A patch of exposed leucines bordered by acidic and basic side chains poses a double problem: a binder has to cover the hydrocarbon while accommodating the charges around it. The patch here lies on a xanthine dehydrogenase accessory factor from Gammaproteobacteria, and the binder is a nanobody. Every structure and binding outcome below comes from prediction, with nothing measured.

Target sequence: MQVDGERISIRMGAVYRVLLAGLSPVAEFCASFAVAMGYEVIVCDPRVEVTSGFSMPGVEVRGVLPAVFIAEGGCHSSTAVLALTHDPKLDDLSMLEAVRTEAFYIGAMGSMRTSSKRLERLGRIGGLDARVLERIHAPIGLNLGSKTPSEIAIAVMADILRVANGVSRAEV

Starting nanobody: EVQLVESGGGLVQAGGSLRLSCVASGITIRTSVMAWYRQPPGNERDWVATIYREDLFYADSVKGRFTVSRDNAKNTLYLQMNSLEPEDTATYYCWDLIRRIWGQGTLVTVSS

Backbone model:
């Protein structure tokens, strides 16, 4: 809800955005689930060979580096930024920009070991302190024992919903 | 103090080539995230290319025509621009994503 003084502008049923920072099998399932949940879905991937082969109703595809899209105002307070690629450097760039935004959810895929190494690297490269790095859900998603891309995507979308509703991990 | 200084701009005929340079001081380009942007006359800055470690990323409008690279020994970022078109006319800037620093820009004019 936003108040403007002379006229109250209410964002009825806040339109959540899922920004998929690069394509992957997990990202494609997340896109499908997010569309079904009524979310605005944007995929950013600068790789023409990847974007030219992807089309999904309800999903906007942008042939741009996710970090550039994010830096140019692509995130608002109801945006979840999901870095779910097999390209760790693409994901690093997305995370470096996302932590500067109002996005309510920021997450990156990886094992516990890989995630710990990413957070250490981002802290060094970006000069980011621990409080900023804590905004990044890494590993992304609820710990449900997910194995397949679709199961991982379910865990991701469930975690987004949890955070959007203000529910702690201890309560789920 | 961090500085980025672009050079290599100028007037070129359509179909021609130019190579832009961005010399960095006060930082090590190898460990940073570097980008090229361009600002056409009377328009906003547009992203052109980014280099991070060994990965290169390009805007659709320049793919296949432009190549970003760097020389770590000279601490210099390059943009090789081939098959130039009048629409490529712009002031070209280098950008350090980590430090949020722009260079002064170098003007490229492509005549028909």

Numbering runs sequentially along each chain, without an antibody scheme. The nanobody's CDR2 covers the target's Leu65 and a helical stretch bearing Lys89, Leu90, Asp92 and Leu93. CDR3 reaches the target's Glu97 and Ile125, and framework Trp47 rests against its Leu65 and Val68. Mutations are always in the nanobody, and each mutant is compared with the reference, the best design up to that point.

With histidine in place of both Tyr52 and Tyr58, computed binding goes down. In the reference, Tyr52 lies against the target's Lys89 and Leu93 and hydrogen-bonds to its Asp92, while Tyr58 only grazes the target's Pro46. The mutant cannot be placed reliably. Tyr52 has more to lose, though the two mutations are not separated.

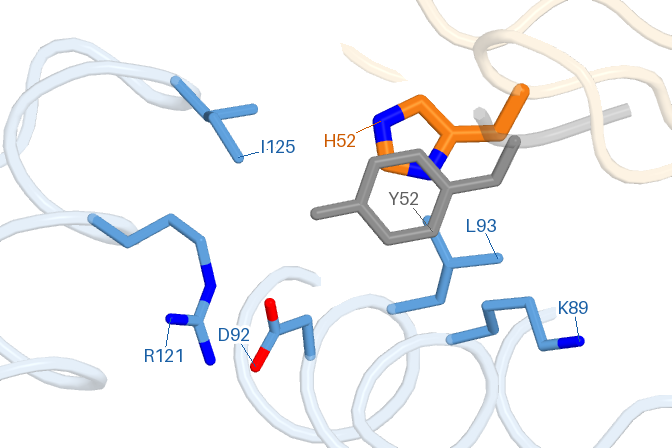
Histidine in place of Tyr52 near the target's Lys89, Asp92 and Leu93, with the old side chain gray, the new one orange and target residues blue. Throughout, dashed lines are the polar contacts of just the one model drawn; the discussion ignores those that don't recur across predictions.

A mutant with leucine in place of Phe57 and tyrosine in place of Ile98 is predicted to bind worse. The Phe57 ring spans the target's Pro46, Leu65, Leu90 and Leu93, and Ile98 in CDR3 touches its Ile125. No dependable pose emerges, so either the lost ring or the added bulk could be responsible.

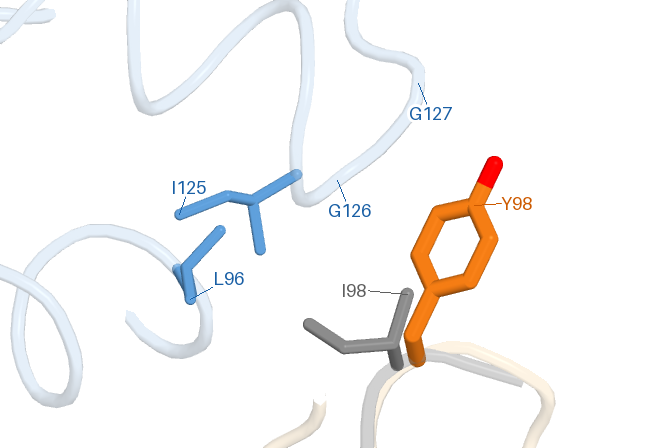
Tyrosine in place of Ile98, overlaid on the reference pose, near the target's Leu96, Ile125 and Gly126.

Alanine in place of both Phe57 and Ile98 makes the nanobody less likely to bind, by the model. Its placement is again uncertain. Cutting both side chains to a methyl group would plausibly leave the target's leucines poorly covered.

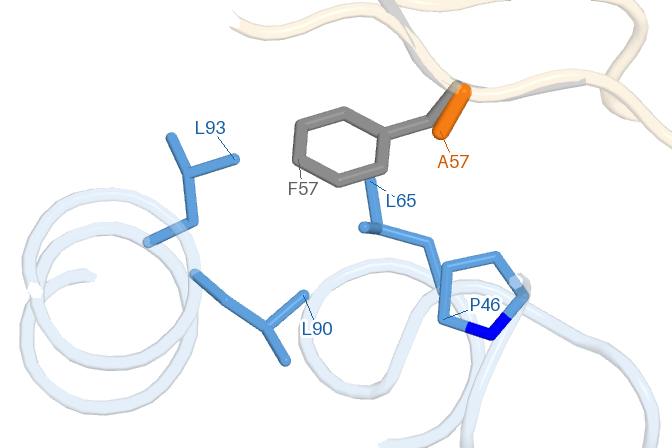
Alanine in place of Phe57, overlaid on the reference pose, with the target's Pro46, Leu65, Leu90 and Leu93.

Methionine in place of Tyr52, on its own, lowers computed binding and leaves the pose unresolved. Methionine is hydrophobic, but it offers neither a flat ring for the target's Leu93 and Lys89 nor a hydroxyl for its Asp92, and both may matter.

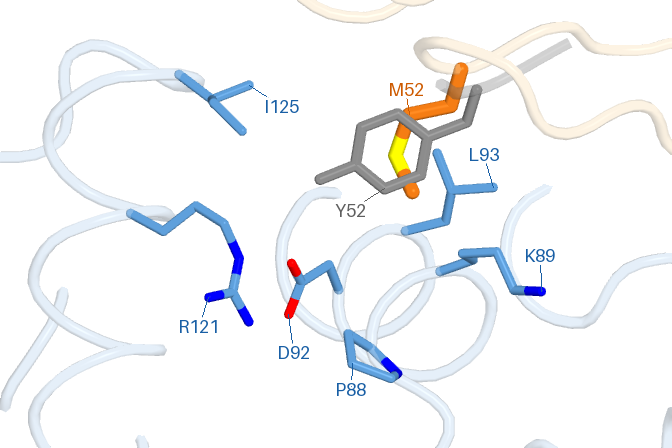
Methionine in place of Tyr52, with the target's Lys89, Asp92 and Leu93.

When tryptophan in place of Tyr52 is combined with tyrosine in place of Phe57, the modelled interface deteriorates. Both positions stay aromatic, yet the model finds no convincing arrangement over the target's Leu93 and its neighbours. The loss cannot be assigned to either ring from this pair.

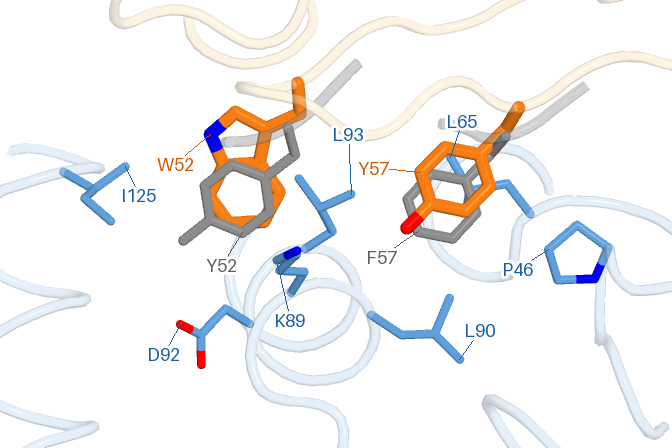
Tryptophan in place of Tyr52 and tyrosine in place of Phe57, with the target's Leu65, Lys89, Asp92 and Leu93.

With aspartate in place of Arg53 in CDR2, computed binding goes up sharply. The arginine lay against the target's Lys89, positive beside positive, whereas the aspartate keeps the contact and forms a salt bridge. Phe57 now reaches that lysine too, and some framework contacts shift around the target's Val48 and Val64. Turning repulsion into attraction is the likely explanation. This mutant becomes the reference.

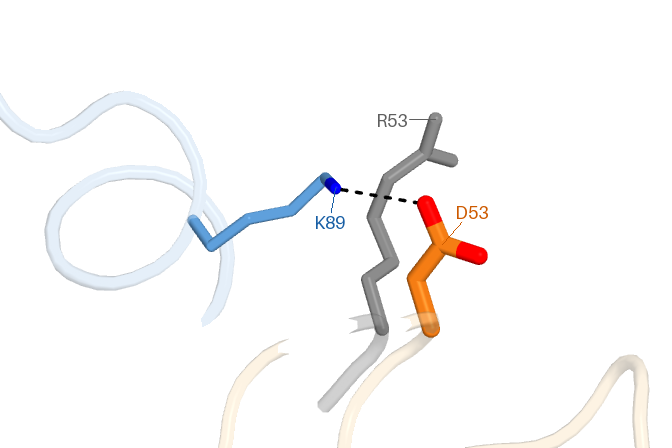
Aspartate in place of Arg53, beside the target's Lys89.

Serine in place of Asp55, together with alanine in place of Ile98, leaves predicted binding about level. Serine still touches the target's Lys89 and removes a negative charge close to its Asp87. Alanine keeps contact with the target's Gly126 but loses Ile125, and the nanobody's Leu97 parts from the target's Glu97. A gain and a loss may cancel, or both may be minor. The reference stands.

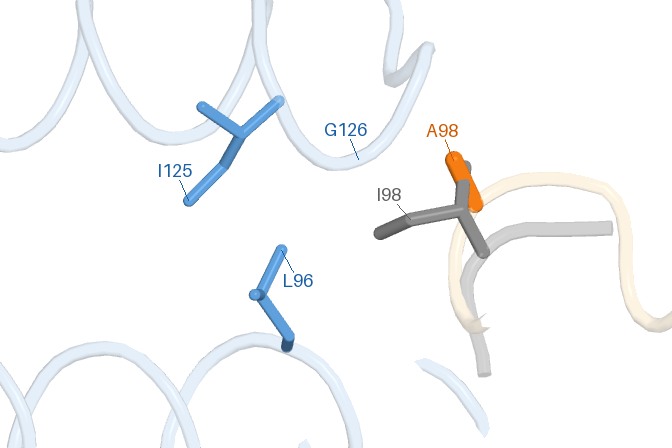
Alanine in place of Ile98, with the target's Leu96, Ile125 and Gly126.

A mutant with glutamine in place of Thr50 and isoleucine in place of Asp55 is predicted to bind far worse. Thr50 sits against the target's Leu65, where a longer polar side chain may not fit, and isoleucine would put hydrocarbon beside the charged Asp87 and Lys89. Without a trustworthy pose, both explanations are conjecture.

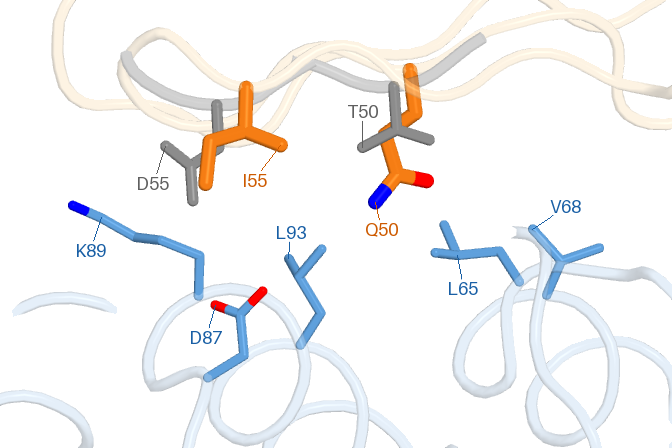
Glutamine in place of Thr50 and isoleucine in place of Asp55, with the target's Leu65, Asp87 and Lys89.

Tyrosine in place of Asp53 and tryptophan in place of the nanobody's Arg100 send computed binding steeply down. That CDR3 arginine forms a salt bridge with the target's Glu97, despite lying against the target's own Arg100. Neutral rings can replace neither this bridge nor the one to Lys89, which may be why no clear pose results.

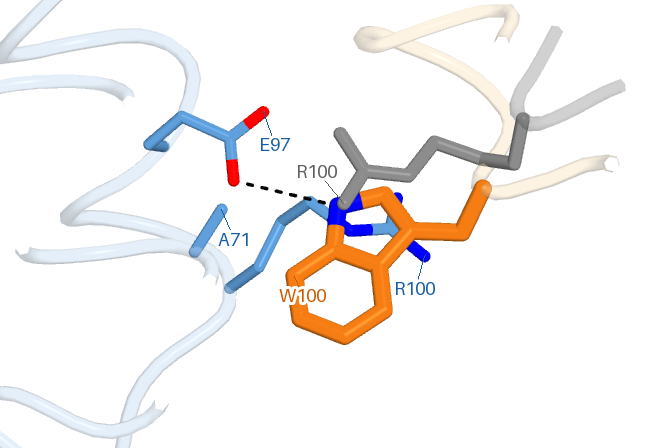
Tryptophan in place of the nanobody's Arg100, with the target's Ala71, Glu97 and Arg100.

Given phenylalanine in place of Tyr52, the nanobody is less likely to bind, by the model. The ring still meets the target's Lys89, Asp92, Leu93 and Ile125, but the hydrogen bond to Asp92 is gone, and Phe57 slips off Lys89. Since only a hydroxyl has been removed, this is good evidence that the hydrogen bond contributes.

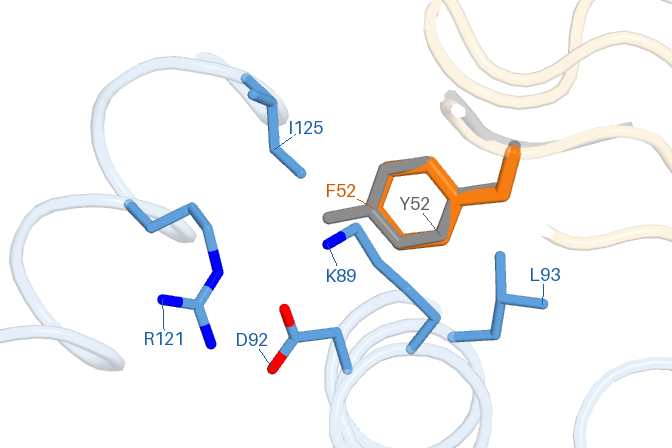
Phenylalanine in place of Tyr52, with the target's Lys89, Asp92, Leu93 and Ile125.

The modelled interface deteriorates badly with tryptophan in place of Tyr52. The indole touches the same target residues but makes no hydrogen bond to Asp92. Asp53 and Phe57 lose their close packing against the target's Lys89, and a new salt bridge from Asp55 to that lysine does not compensate. The larger ring seems to disturb its neighbours as well as forfeiting the hydroxyl.

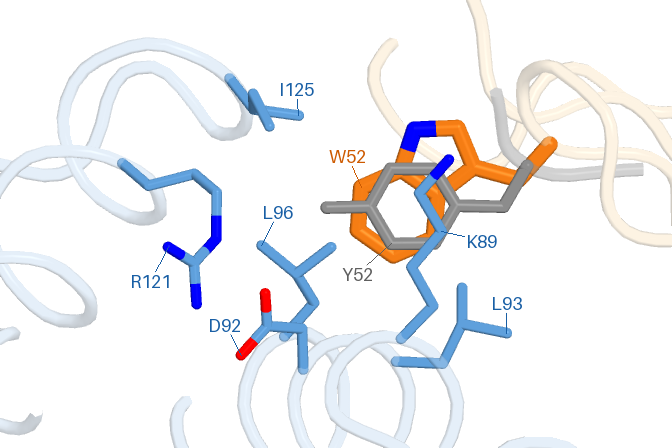
Tryptophan in place of Tyr52, with the target's Lys89, Asp92, Leu93 and Ile125.

Pairing methionine in place of Tyr52 with asparagine in place of the nanobody's Arg100 brings a large fall in computed binding, and the complex is poorly defined. The mutant lacks the groups that engaged the target's Asp92 and Glu97. Methionine was already unfavorable alone, so the asparagine's share is unknown.

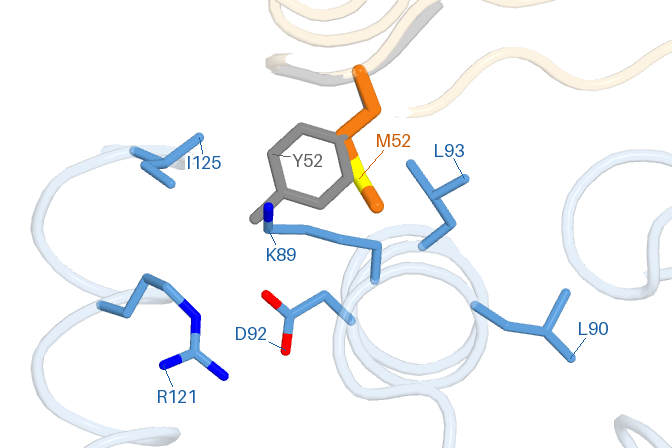
Methionine in place of Tyr52, overlaid on the reference pose, with the target's Lys89, Asp92 and Leu93.

With serine in place of Asp55 and tyrosine in place of Phe57, the nanobody is predicted to bind better. The new ring gives up the target's Lys89 but still covers Leu65, Leu90 and Leu93, and the tyrosine adds hydrogen bonds to Asp87 and the Leu90 backbone. Serine stays against Lys89 and removes the like charge near Asp87, so the two may cooperate. The earlier loss with Tyr57 may therefore have come from the accompanying Trp52. Both mutations pass into the reference.

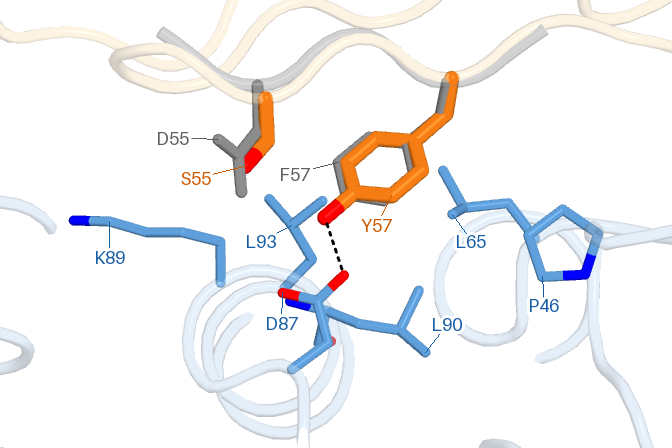
Tyrosine in place of Phe57 and serine in place of Asp55, with the target's Leu65, Asp87, Lys89, Leu90 and Leu93.

Proline in place of Asp53, along with tyrosine in place of Leu97, makes binding much less likely, by the model. Proline removes the salt bridge to the target's Lys89 and constrains the CDR2 backbone. Tyrosine needs more room where Leu97 met the target's Leu96 and Glu97. The pose is too uncertain to tell these effects apart.

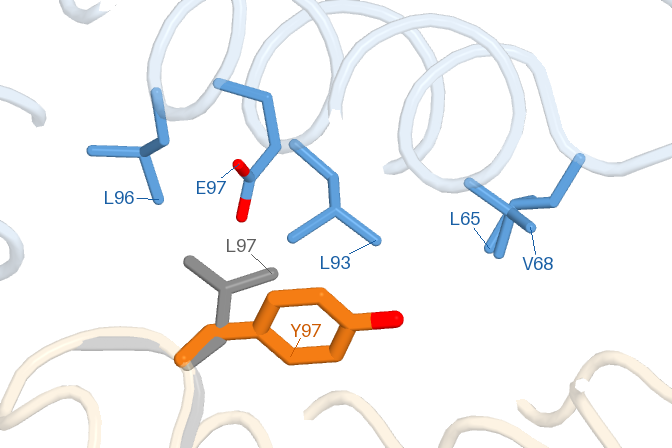
Tyrosine in place of Leu97, with the target's Leu93, Leu96 and Glu97.

In CDR1, alanine in place of Ser32 and isoleucine in place of Val33 raise computed binding. Position 32 has no consistent target contact in either form, and position 33 touches the target's Leu93 before and after. Isoleucine may fill that space more snugly, but the contacts do not explain the gain. The reference takes on both mutations.

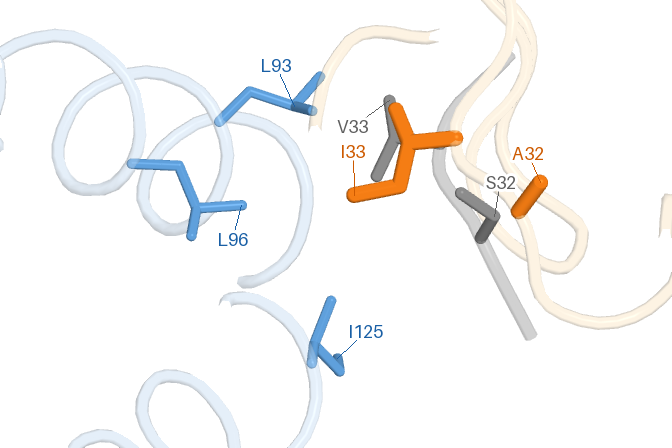
Isoleucine in place of Val33 and alanine in place of Ser32, with the target's Leu93, Leu96 and Ile125.

A mutant carrying tyrosine in place of Ile98 and histidine in place of the nanobody's Arg100 is predicted to bind much worse, with no settled pose. In the reference, Ile98 nestles against the target's Leu96, Ile125 and Gly126, and its backbone hydrogen-bonds to the target's Arg100. A ring may crowd that spot, while histidine, shorter and mostly neutral, is a poor substitute in the bridge to Glu97.

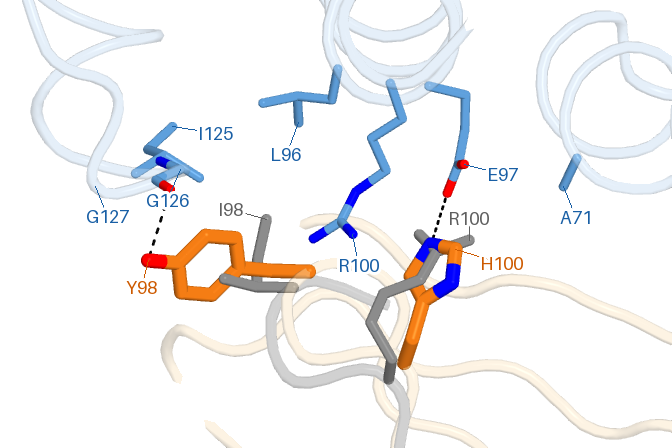
Tyrosine in place of Ile98 and histidine in place of the nanobody's Arg100, with the target's Leu96, Glu97, Arg100 and Ile125.

With phenylalanine in place of Tyr52 and valine in place of Tyr57, the modelled interface deteriorates severely. Both tyrosines' hydrogen bonds disappear. Phe52 now touches only the target's Lys89 and Leu90, and Val57 leaves the leucines for Pro46. With neither residue covering Leu93, the nanobody appears to have shifted on the site.

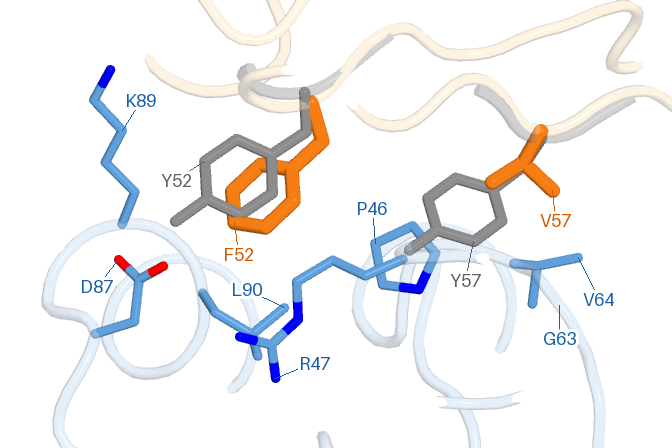
Phenylalanine in place of Tyr52 and valine in place of Tyr57, with the reference overlaid on the new pose, near the target's Pro46, Asp87, Lys89 and Leu90.

The best design overall carries Ala32, Ile33, Asp53, Ser55 and Tyr57. It is predicted to bind far better than the starting nanobody, and its interface is modelled with confidence.

Final nanobody: EVQLVESGGGLVQAGGSLRLSCVASGITIRTAIMAWYRQPPGNERDWVATIYDESLYYADSVKGRFTVSRDNAKNTLYLQMNSLEPEDTATYYCWDLIRRIWGQGTLVTVSS

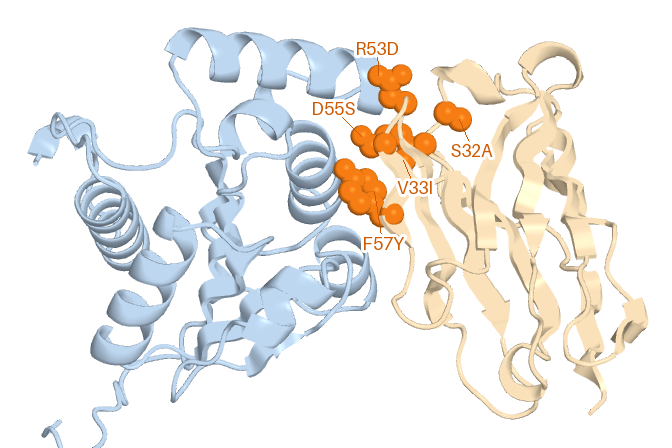
The whole final complex, with the target pale blue, the nanobody pale orange and the side chains that differ from the start as orange spheres.

The predictions favor a binder that covers this target's leucines with rings that also satisfy the nearby aspartates. At nanobody position 52 that means tyrosine, lying on the target's Leu93 and bonding to Asp92, since phenylalanine, tryptophan and methionine each fare worse. At 57 it means an aromatic ring over the target's Leu65, Leu90 and Leu93, preferably tyrosine paired with a small neutral serine at 55, near the target's Asp87. The clearest gain comes from an acid at 53, facing the target's Lys89.

The evidence elsewhere rests on paired mutations. It favors isoleucine at 33 with alanine at 32, and keeping Thr50, aliphatic side chains at 97 and 98, and the arginine that meets the target's Glu97. By the model, the things to avoid are a positive charge beside the target's Lys89, the loss of the hydroxyl at 52 and, less certainly, a non-aromatic residue at 57 or bulky rings in CDR3.